# Fitting a nanobody to the helices of a PsiF family protein

How does a binder grip a surface where hydrophobic side chains lie among charged and polar ones? This mostly helical site on a PsiF family protein from Pseudomonadota poses that problem: burying nonpolar surface pays, but a charge stripped of water needs a partner. All structures and binding effects here come from computation, not measurement.

Target sequence: MLAMLASAPSNAATPQQEKMKTCNADATAQSLTGDMRKAFMRKCLKAKPATQQDKMKTCNADASAQTLKGDERKAYMSDCLKKK

Starting nanobody: QVQLVESGGGSVQAGGSLRLSCAASGTTGLIKGYGWFRQAPGKEREGVAALIGGDRDAYYADSVKGRFTVSLDNAKNTVYLQMNSLKPEDTALYYCAAVVRVPSSSGGPALRLYWGQGTQVTVSA

This is the structural model for those sequences.
């Protein structure tokens, strides 16, 4: 019995809650509604989470595509790695 | 930073076919996906087809499944919409959209849509 663990991390999202939030944000940012949104969400919610390696690779490619360097690149990489 | 130019619209009789093209230029390396949207007079803009997600999976509105096909030519940075078995209710202004990841230093959205100006498709009975 784990009644003593009733401390409330009510502000902390579970991995499933974070995935729902991320998928919804992605659907909204892509202007998906109706049938297309439903199909996207179904696949998004089943998708394997991106690893930190996946995020680093993607963020670096995006920074390079924008020709970001120096402090500007560091700021971009910090934000990019924090999000997805 | 991303520009989109649609082409291939026109008039066709019901049952006919058209192929729309959307050429992307600028910082195309940031494009994470493409979408086709349409707006008929007096209606809200609606999604029609998209290539989005890590695997660039194809998504379709139910009203066009089996009739429309979205595809991408990466070498030309050009996305296509093949429209077969066209119906009068497909008449609309068709827009191309690109999904771009952008920096978000203030906690705003990490994705942005860039829109083309649209190309008219008219399907007569």
């Amino acid at each position: 019995m784990l009644a003593m663990l009733a401390s409330a991390p009510s502000n902390a999202a579970t991995p499933q809650q974070e995935k729902m939030k991320t998928c919804n944000a992605d659907a909204t940012a892509q202007s998906l509604t109706g049938d297309m949104r439903k199909a996207f969400m179904r696949k998004c919610l089943k998708a394997k989470p991106a690893t930190q390696q996946d995020k680093m690779k993607t963020c670096n490619a995006d920074a390079s595509a924008q020709t970001l360097k120096g402090d500007e690149r560091k700021a971009y990489m910090s934000d990019c790695l924090k999000k997805k | 930073q991303v520009q989109l130019v649609e082409s291939g619209g026109g008039s066709v009789q019901a049952g006919g076919s058209l192929r729309l093209s959307c050429a992307a230029s600028g910082t195309t390396g940031l494009i994470k996906g493409y979408g086709w949207f349409r707006q008929a007079p007096g209606k809200e803009r609606e999604g029609v087809a998209a290539l989005i997600g890590g695997d660039r999976d194809a998504y379709y509105a139910d009203s066009v499944k089996g009739r429309f096909t979205v595809s991408l030519d990466n070498a030309k940075n050009t996305v296509y919409l093949q429209m077969n078995s066209l119906k009068p209710e497909d008449t609309a202004l068709y827009y191309c959209a690109a999904v771009v990841r952008v920096p978000s230093s203030s906690g705003g959205p990490a994705l942005r849509l860039y829109w083309g100006q649209g190309t008219q498709v008219t399907v007569s009975a």

Numbering is sequential along each chain, not by an antibody scheme. Mutations are always in the binder, and target residues are labelled as such.

At the start, L30 in CDR1 lies against target D62, A65 and Q66, while binder K32 and R101 form salt bridges with target D62. In CDR2, I52 and Y59 meet the patch around target F40. In CDR3, P103 rests on target Y76, and binder V99, L111 and L113 together cover target D26, A29 and Q30.

## Variant 1: D57W

The predicted effect of D57W on binding is strongly detrimental. D57 in CDR2 only grazes target K43, and with tryptophan there the nanobody has no reliable placement. Losing a negative charge near the lysine may matter in this background, though so faint a contact explains little.

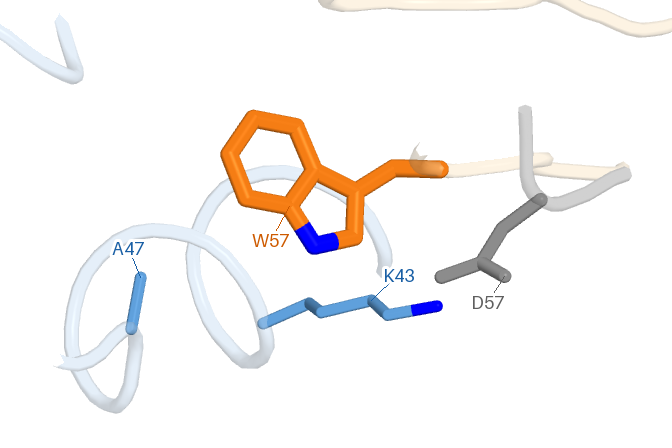
D57W is shown near target K43 and A47, with the old side chain gray, the new one orange and target residues blue. The close-ups each come from a single predicted structure, whose polar contacts are dashed; only those that persist from model to model count as bonds in the text.

## Variant 2: G29S + D57Y + A58P + G108N

Relative to the running best, still the starting design, G29S + D57Y + A58P + G108N is predicted to strongly disfavor complex formation. None of the replaced residues makes more than a glancing contact, and no convincing complex emerges. Removing two glycines and adding a proline could restrict the loops, but the four effects cannot be separated.

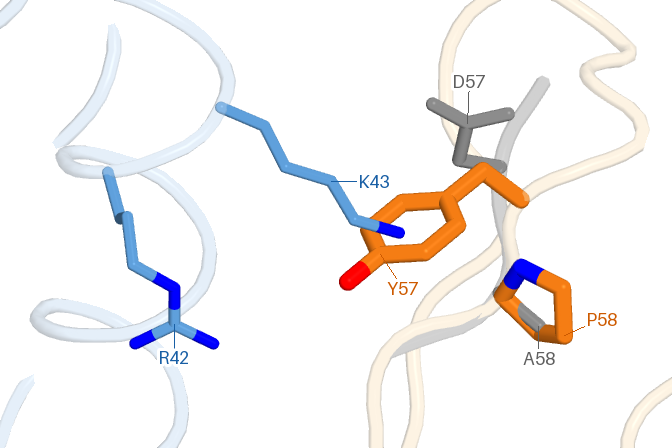
D57Y and A58P are overlaid on the earlier design's pose, beside target R42 and K43.

## Variant 3: G29N + P103R

On a quick pass, G29N + P103R seems to help predicted binding. In CDR3, R103 keeps the proline's contact with target Y76, and adds packing on target L68, a backbone hydrogen bond to target Q66 and a salt bridge with target E72. Arginine suits such a mixed patch, having a nonpolar stem and a charged tip. N29 merely brushes target A65, so P103R is the likelier contributor, although it is not tested alone.

Elsewhere, P109 gains target Y76 and D79, while L111 loses target D26 and L113 loses target Q30. Both mutations carry forward.

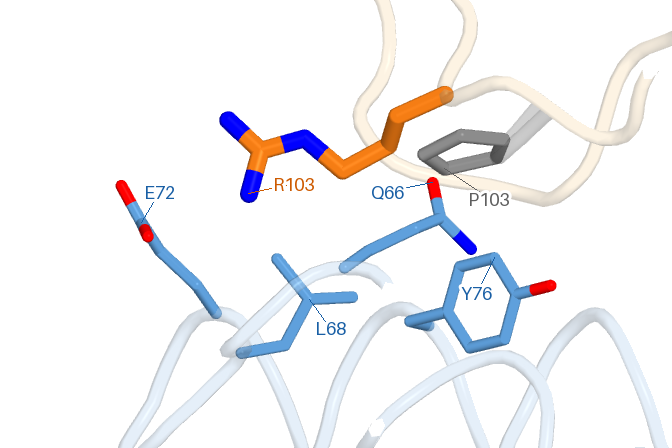
P103R is shown with target Q66, L68, E72 and Y76.

## Variant 4: A50M + D57W

The A50M + D57W change seems to hurt predicted binding badly. In the running best, A50 in CDR2 just reaches target M36, and binder D57 now forms a salt bridge with target K43. Tryptophan cannot keep that ion pair, which may contribute, but the modelled complex is too uncertain to show what either new side chain does.

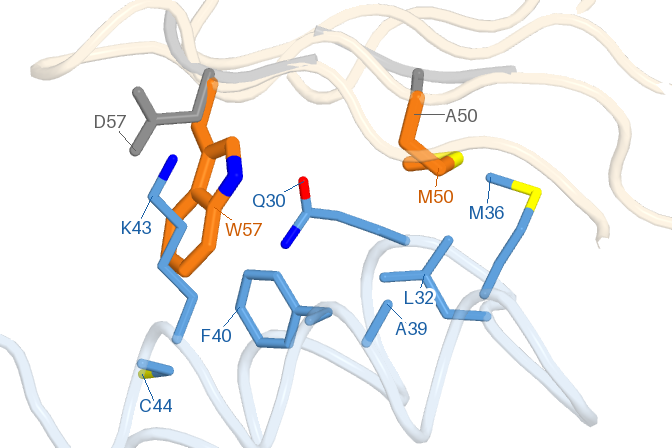
A50M and D57W are overlaid on the earlier pose, near target residues including L32, M36, F40 and K43.

## Variant 5: D57W + L113M

The computed effect of D57W + L113M on binding is detrimental. The salt bridge to target K43 again goes, along with a CDR3 leucine that skims target A29 and S31. The setback is milder than the previous one, but there is no dependable structure to say why.

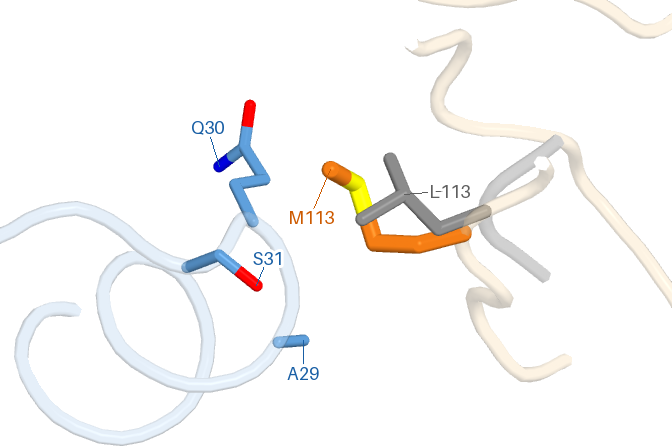
L113M is shown with target A29, Q30 and S31.

## Variant 6: Y59W + G108M

Relative to the running best, Y59W + G108M is expected to greatly disfavor complex formation. Y59 lies across target M36, A39 and F40, a hydrophobic bed for its ring, while binder G108 sits at the edge of target Y76 and D79. Either larger residue might crowd its site, though the variant cannot be placed well enough to tell.

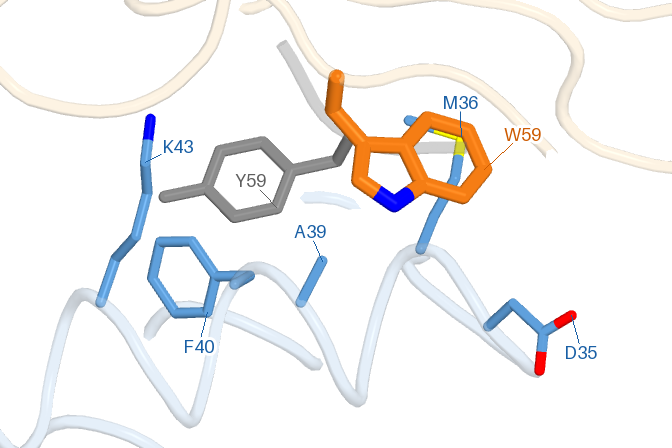
Y59W is shown with target D35, M36, A39, F40 and K43.

## Variant 7: N29F + G107L

At a glance, N29F + G107L seems to hurt modelled binding severely. N29 lightly touches target A65, and G107 in CDR3 does the same to target Y76. Large hydrophobic replacements yield no credible complex, a reminder that a light contact need not mean an empty pocket.

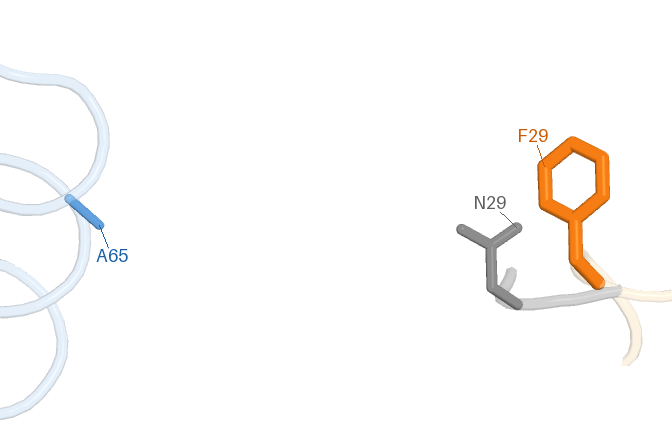
N29F is shown beside target A65.

## Variant 8: R101V + G107I

The R101V + G107I change is predicted to hurt considerably. R101 both packs against target D62 and pairs with its charge, whereas valine is short and neutral. The binding geometry becomes uncertain, and since G107 also changes, the lost salt bridge is only one suspect.

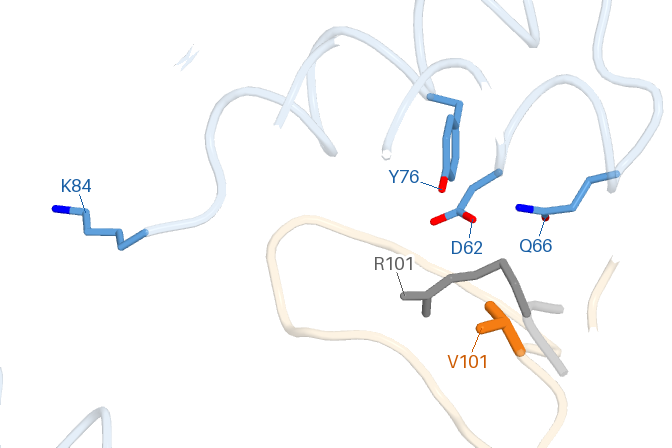
R101V is shown with target D62, Q66, Y76 and K84.

## Variant 9: D57E + G107A

The predicted effect of D57E + G107A on binding is strongly detrimental. Glutamate keeps the charge that pairs with target K43 but adds a methylene, and alanine adds only a methyl. Even so, no reliable complex results. The salt bridge may be sensitive to reach, or CDR3 may need glycine's backbone freedom.

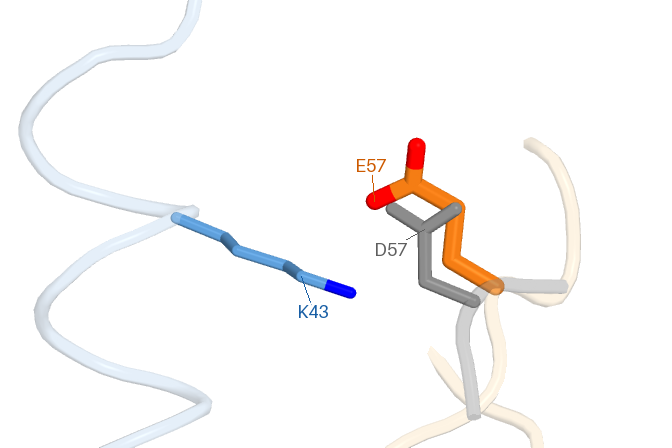
D57E is shown beside target K43.

## Variant 10: L30P + R101Y + V102I + P109Y

Against the running best, L30P + R101Y + V102I + P109Y is computed to strongly disfavor complex formation. V102 is peripheral, but L30 and R101 both engage target D62, and binder P109 rests on target Y76, D79 and C80. Disturbing these contacts while adding one proline and removing another plausibly reshapes both loops, though no trustworthy structure confirms it.

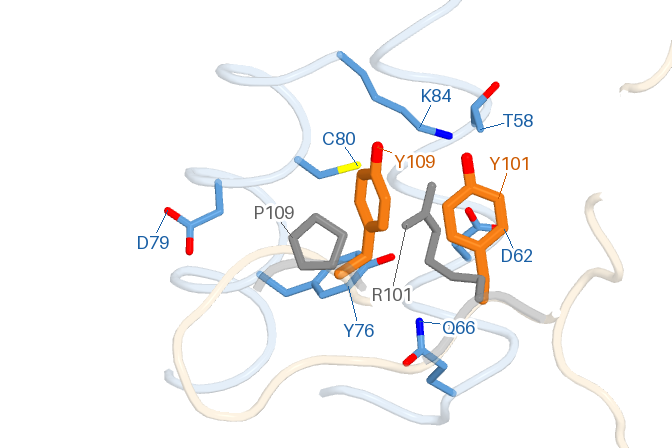
P109Y and R101Y are overlaid on the earlier pose, near target residues including D62, Y76, D79 and C80.

## Variant 11: A50M + G54E + V99T + L113M

In brief, A50M + G54E + V99T + L113M seems to help predicted binding. M50 extends onto target L32 and M36, hydrophobic surface that alanine scarcely reaches. M113 settles against target Q30, and binder T99 keeps valine's contact with that same glutamine. E54 has no consistent partner, and I52 loses target L32.

Flexible methionines filling gaps are a reasonable explanation, but no single mutation is isolated. All four join the running best.

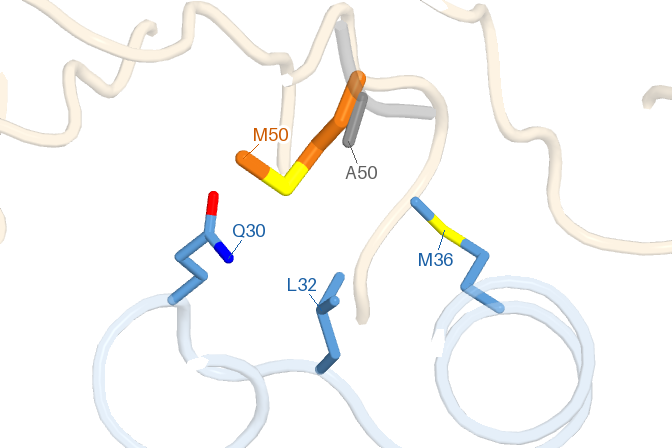
A50M is shown with target Q30, L32 and M36.

## Variant 12: M50A + P109S

The M50A + P109S change seems to hurt computed binding greatly. It removes the methionine lying on target L32 and M36, and the proline ring lying on target Y76, D79 and C80. No clear binding mode remains, perhaps because two separate patches lose nonpolar packing at once.

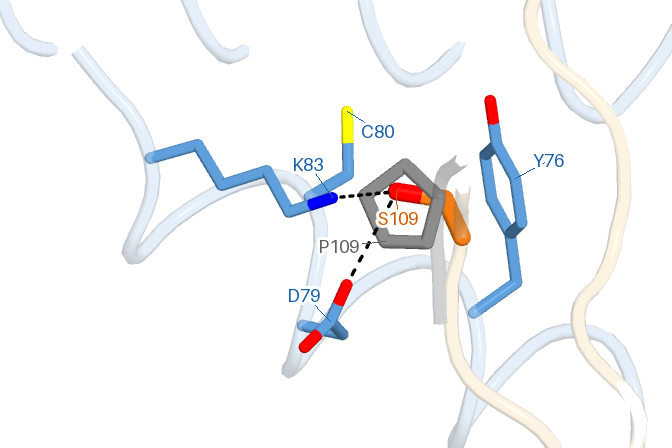
P109S is shown with target Y76, D79, C80 and K83.

## Variant 13: G107I

The modelled effect of G107I on binding is strongly detrimental. G107 only skirts target A75, Y76 and D79, yet replacing it alone leaves the complex ill defined. The loop probably needs glycine's small size or unusual backbone angles, which would also fit the earlier variants carrying leucine, isoleucine or alanine here.

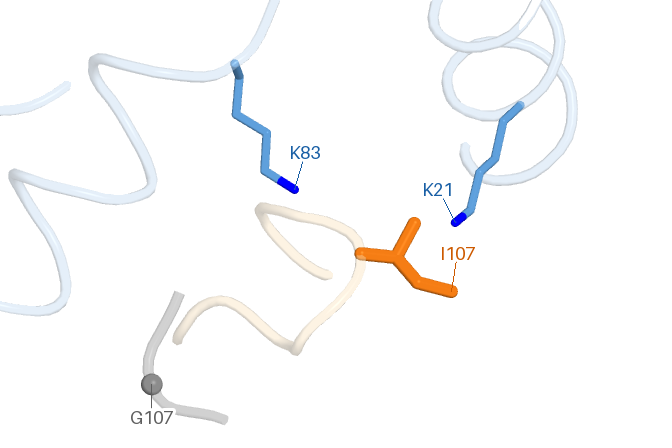
G107I is overlaid on the earlier pose, with target K21 and K83.

## Variant 14: T99L + S106Y

Relative to the running best, T99L + S106Y is predicted to sharply disfavor complex formation. T99 sits against target Q30, and binder S106 grazes target D79. Both small polar residues become bulkier and more hydrophobic, so crowding is possible, but the uncertain structure cannot identify a cause.

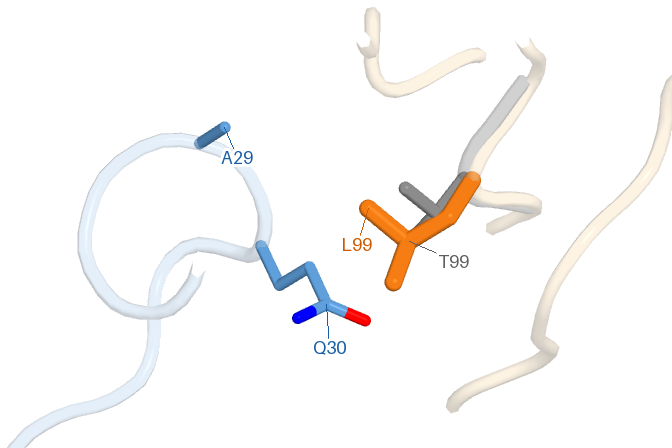
T99L is overlaid on the earlier pose, beside target A29 and Q30.

## Variant 15: D57W + V100L

On a quick pass, D57W + V100L seems to help predicted binding. W57 packs against target K43, while binder D55 takes over the salt bridge that D57 gives up. The lysine thus has both an aromatic neighbor and a countercharge. L100 makes no lasting target contact, M113 gains target A29, and R101 stops packing on target D62. Both mutations carry forward.

Earlier variants containing D57W all fare worse, so context appears to matter. V100L, the mutations already adopted, or both may allow the new arrangement.

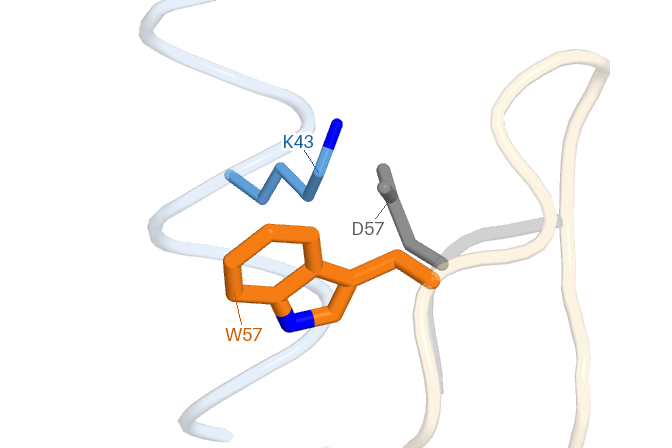
D57W is shown beside target K43.

## Variant 16: W57Y + G107I

The W57Y + G107I change is predicted to hurt badly. Y57 still lies against target K43, I107 only brushes target D79, and binder R103 loses its packing on target E72. Given its earlier result alone, G107I is the stronger suspect, possibly acting through the shape of CDR3.

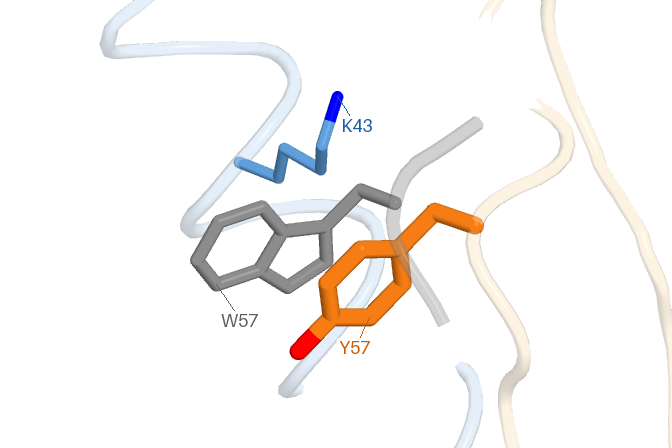
W57Y is shown beside target K43.

## Variant 17: T27L + M113Y

The computed effect of T27L + M113Y on binding is strongly detrimental. In CDR1, L27 loses threonine's faint contact with target A65. Y113 trades packing on target A29 for target S31, stays on target Q30 and hydrogen bonds to its backbone. Meanwhile, L111 loses target D26. A new hydrogen bond is no guarantee of improvement, and these modest shifts do not explain so large a drop.

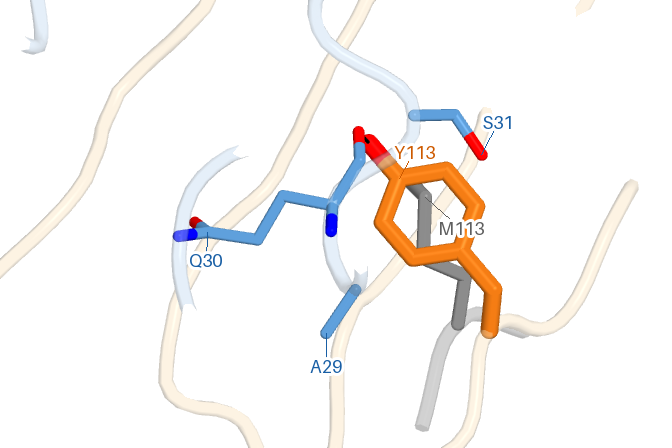
M113Y is shown with target A29, Q30 and S31.

## Variant 18: Y34M

Relative to the running best, Y34M is predicted to favor complex formation. Neither residue at this CDR1 position steadily touches the target, and the only contact change is that M50 loses target L32. The contacts therefore do not explain the gain, though altered packing within the nanobody might. Y34M carries forward.

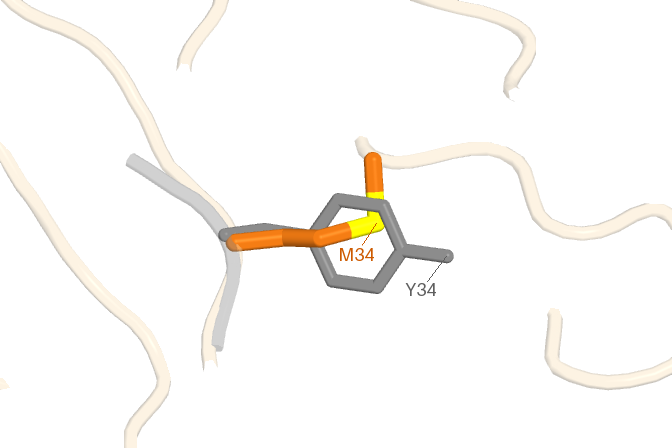
Y34M is shown with no target residue close enough to draw.

## Variant 19: K32N + M113S

At a glance, K32N + M113S seems neutral for predicted binding. N32 gives up the salt bridge with target D62 and just grazes target Q30. S113 exchanges methionine's packing for a hydrogen bond to the backbone of target A29, which binder L111 no longer packs against. New packing of R101 on target D62 and of binder W115 on target S31 may offset these losses. Neither mutation is kept.

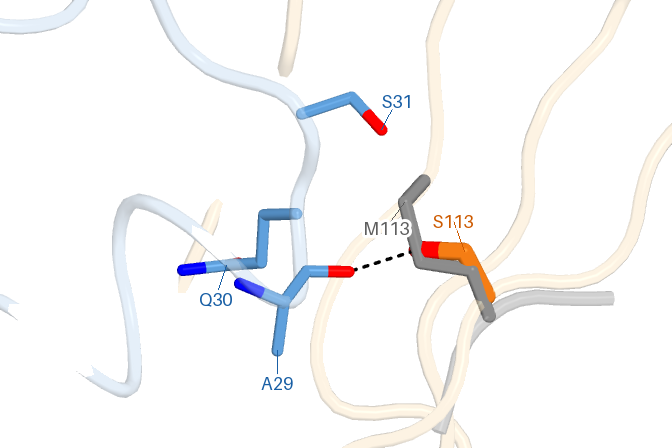
M113S is shown with target A29, Q30 and S31.

## The resulting design

The overall best is variant 18, carrying G29N + Y34M + A50M + G54E + D57W + V99T + V100L + P103R + L113M. Its predicted binding is far better than that of the starting design, with moderate confidence in the modelled interface.

Final sequence: QVQLVESGGGSVQAGGSLRLSCAASGTTNLIKGMGWFRQAPGKEREGVAMLIGEDRWAYYADSVKGRFTVSLDNAKNTVYLQMNSLKPEDTALYYCAATLRVRSSSGGPALRMYWGQGTQVTVSA

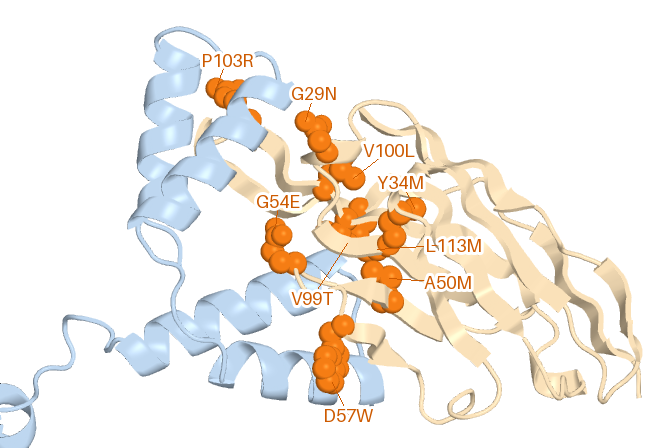
The whole final complex shows the target in pale blue and the binder in pale orange, with side chains that differ from the start as orange spheres.

## What this target wants from a binder

The predictions favor hydrophobic and aromatic side chains over target M36, A39 and F40, supplied by binder M50, I52 and Y59. Beside them, target K43 appears to prefer an acidic partner: tryptophan at binder position 57 belongs to an improved variant only when D55 supplies the salt bridge.

In CDR3, the favored design uses a long, positive R103 against target Q66, L68, E72 and Y76, and a compact binder P109 against target Y76, D79, C80 and K83. A small T99 and nonpolar L111 and M113 surround target Q30. In CDR1, L30 and K32 engage target D62, although the lysine can be replaced together with M113 at little predicted cost. Away from the interface, methionine is favored over tyrosine at binder position 34.

The predictions argue most consistently against replacing G107. More tentatively, because these mutations come in combinations, they discourage enlarging Y59, T99, S106 or G108, replacing R101 or P109, and putting tyrosine at position 113. Overall, they favor close nonpolar packing, partners for the target's charges, and a CDR3 that keeps its glycines.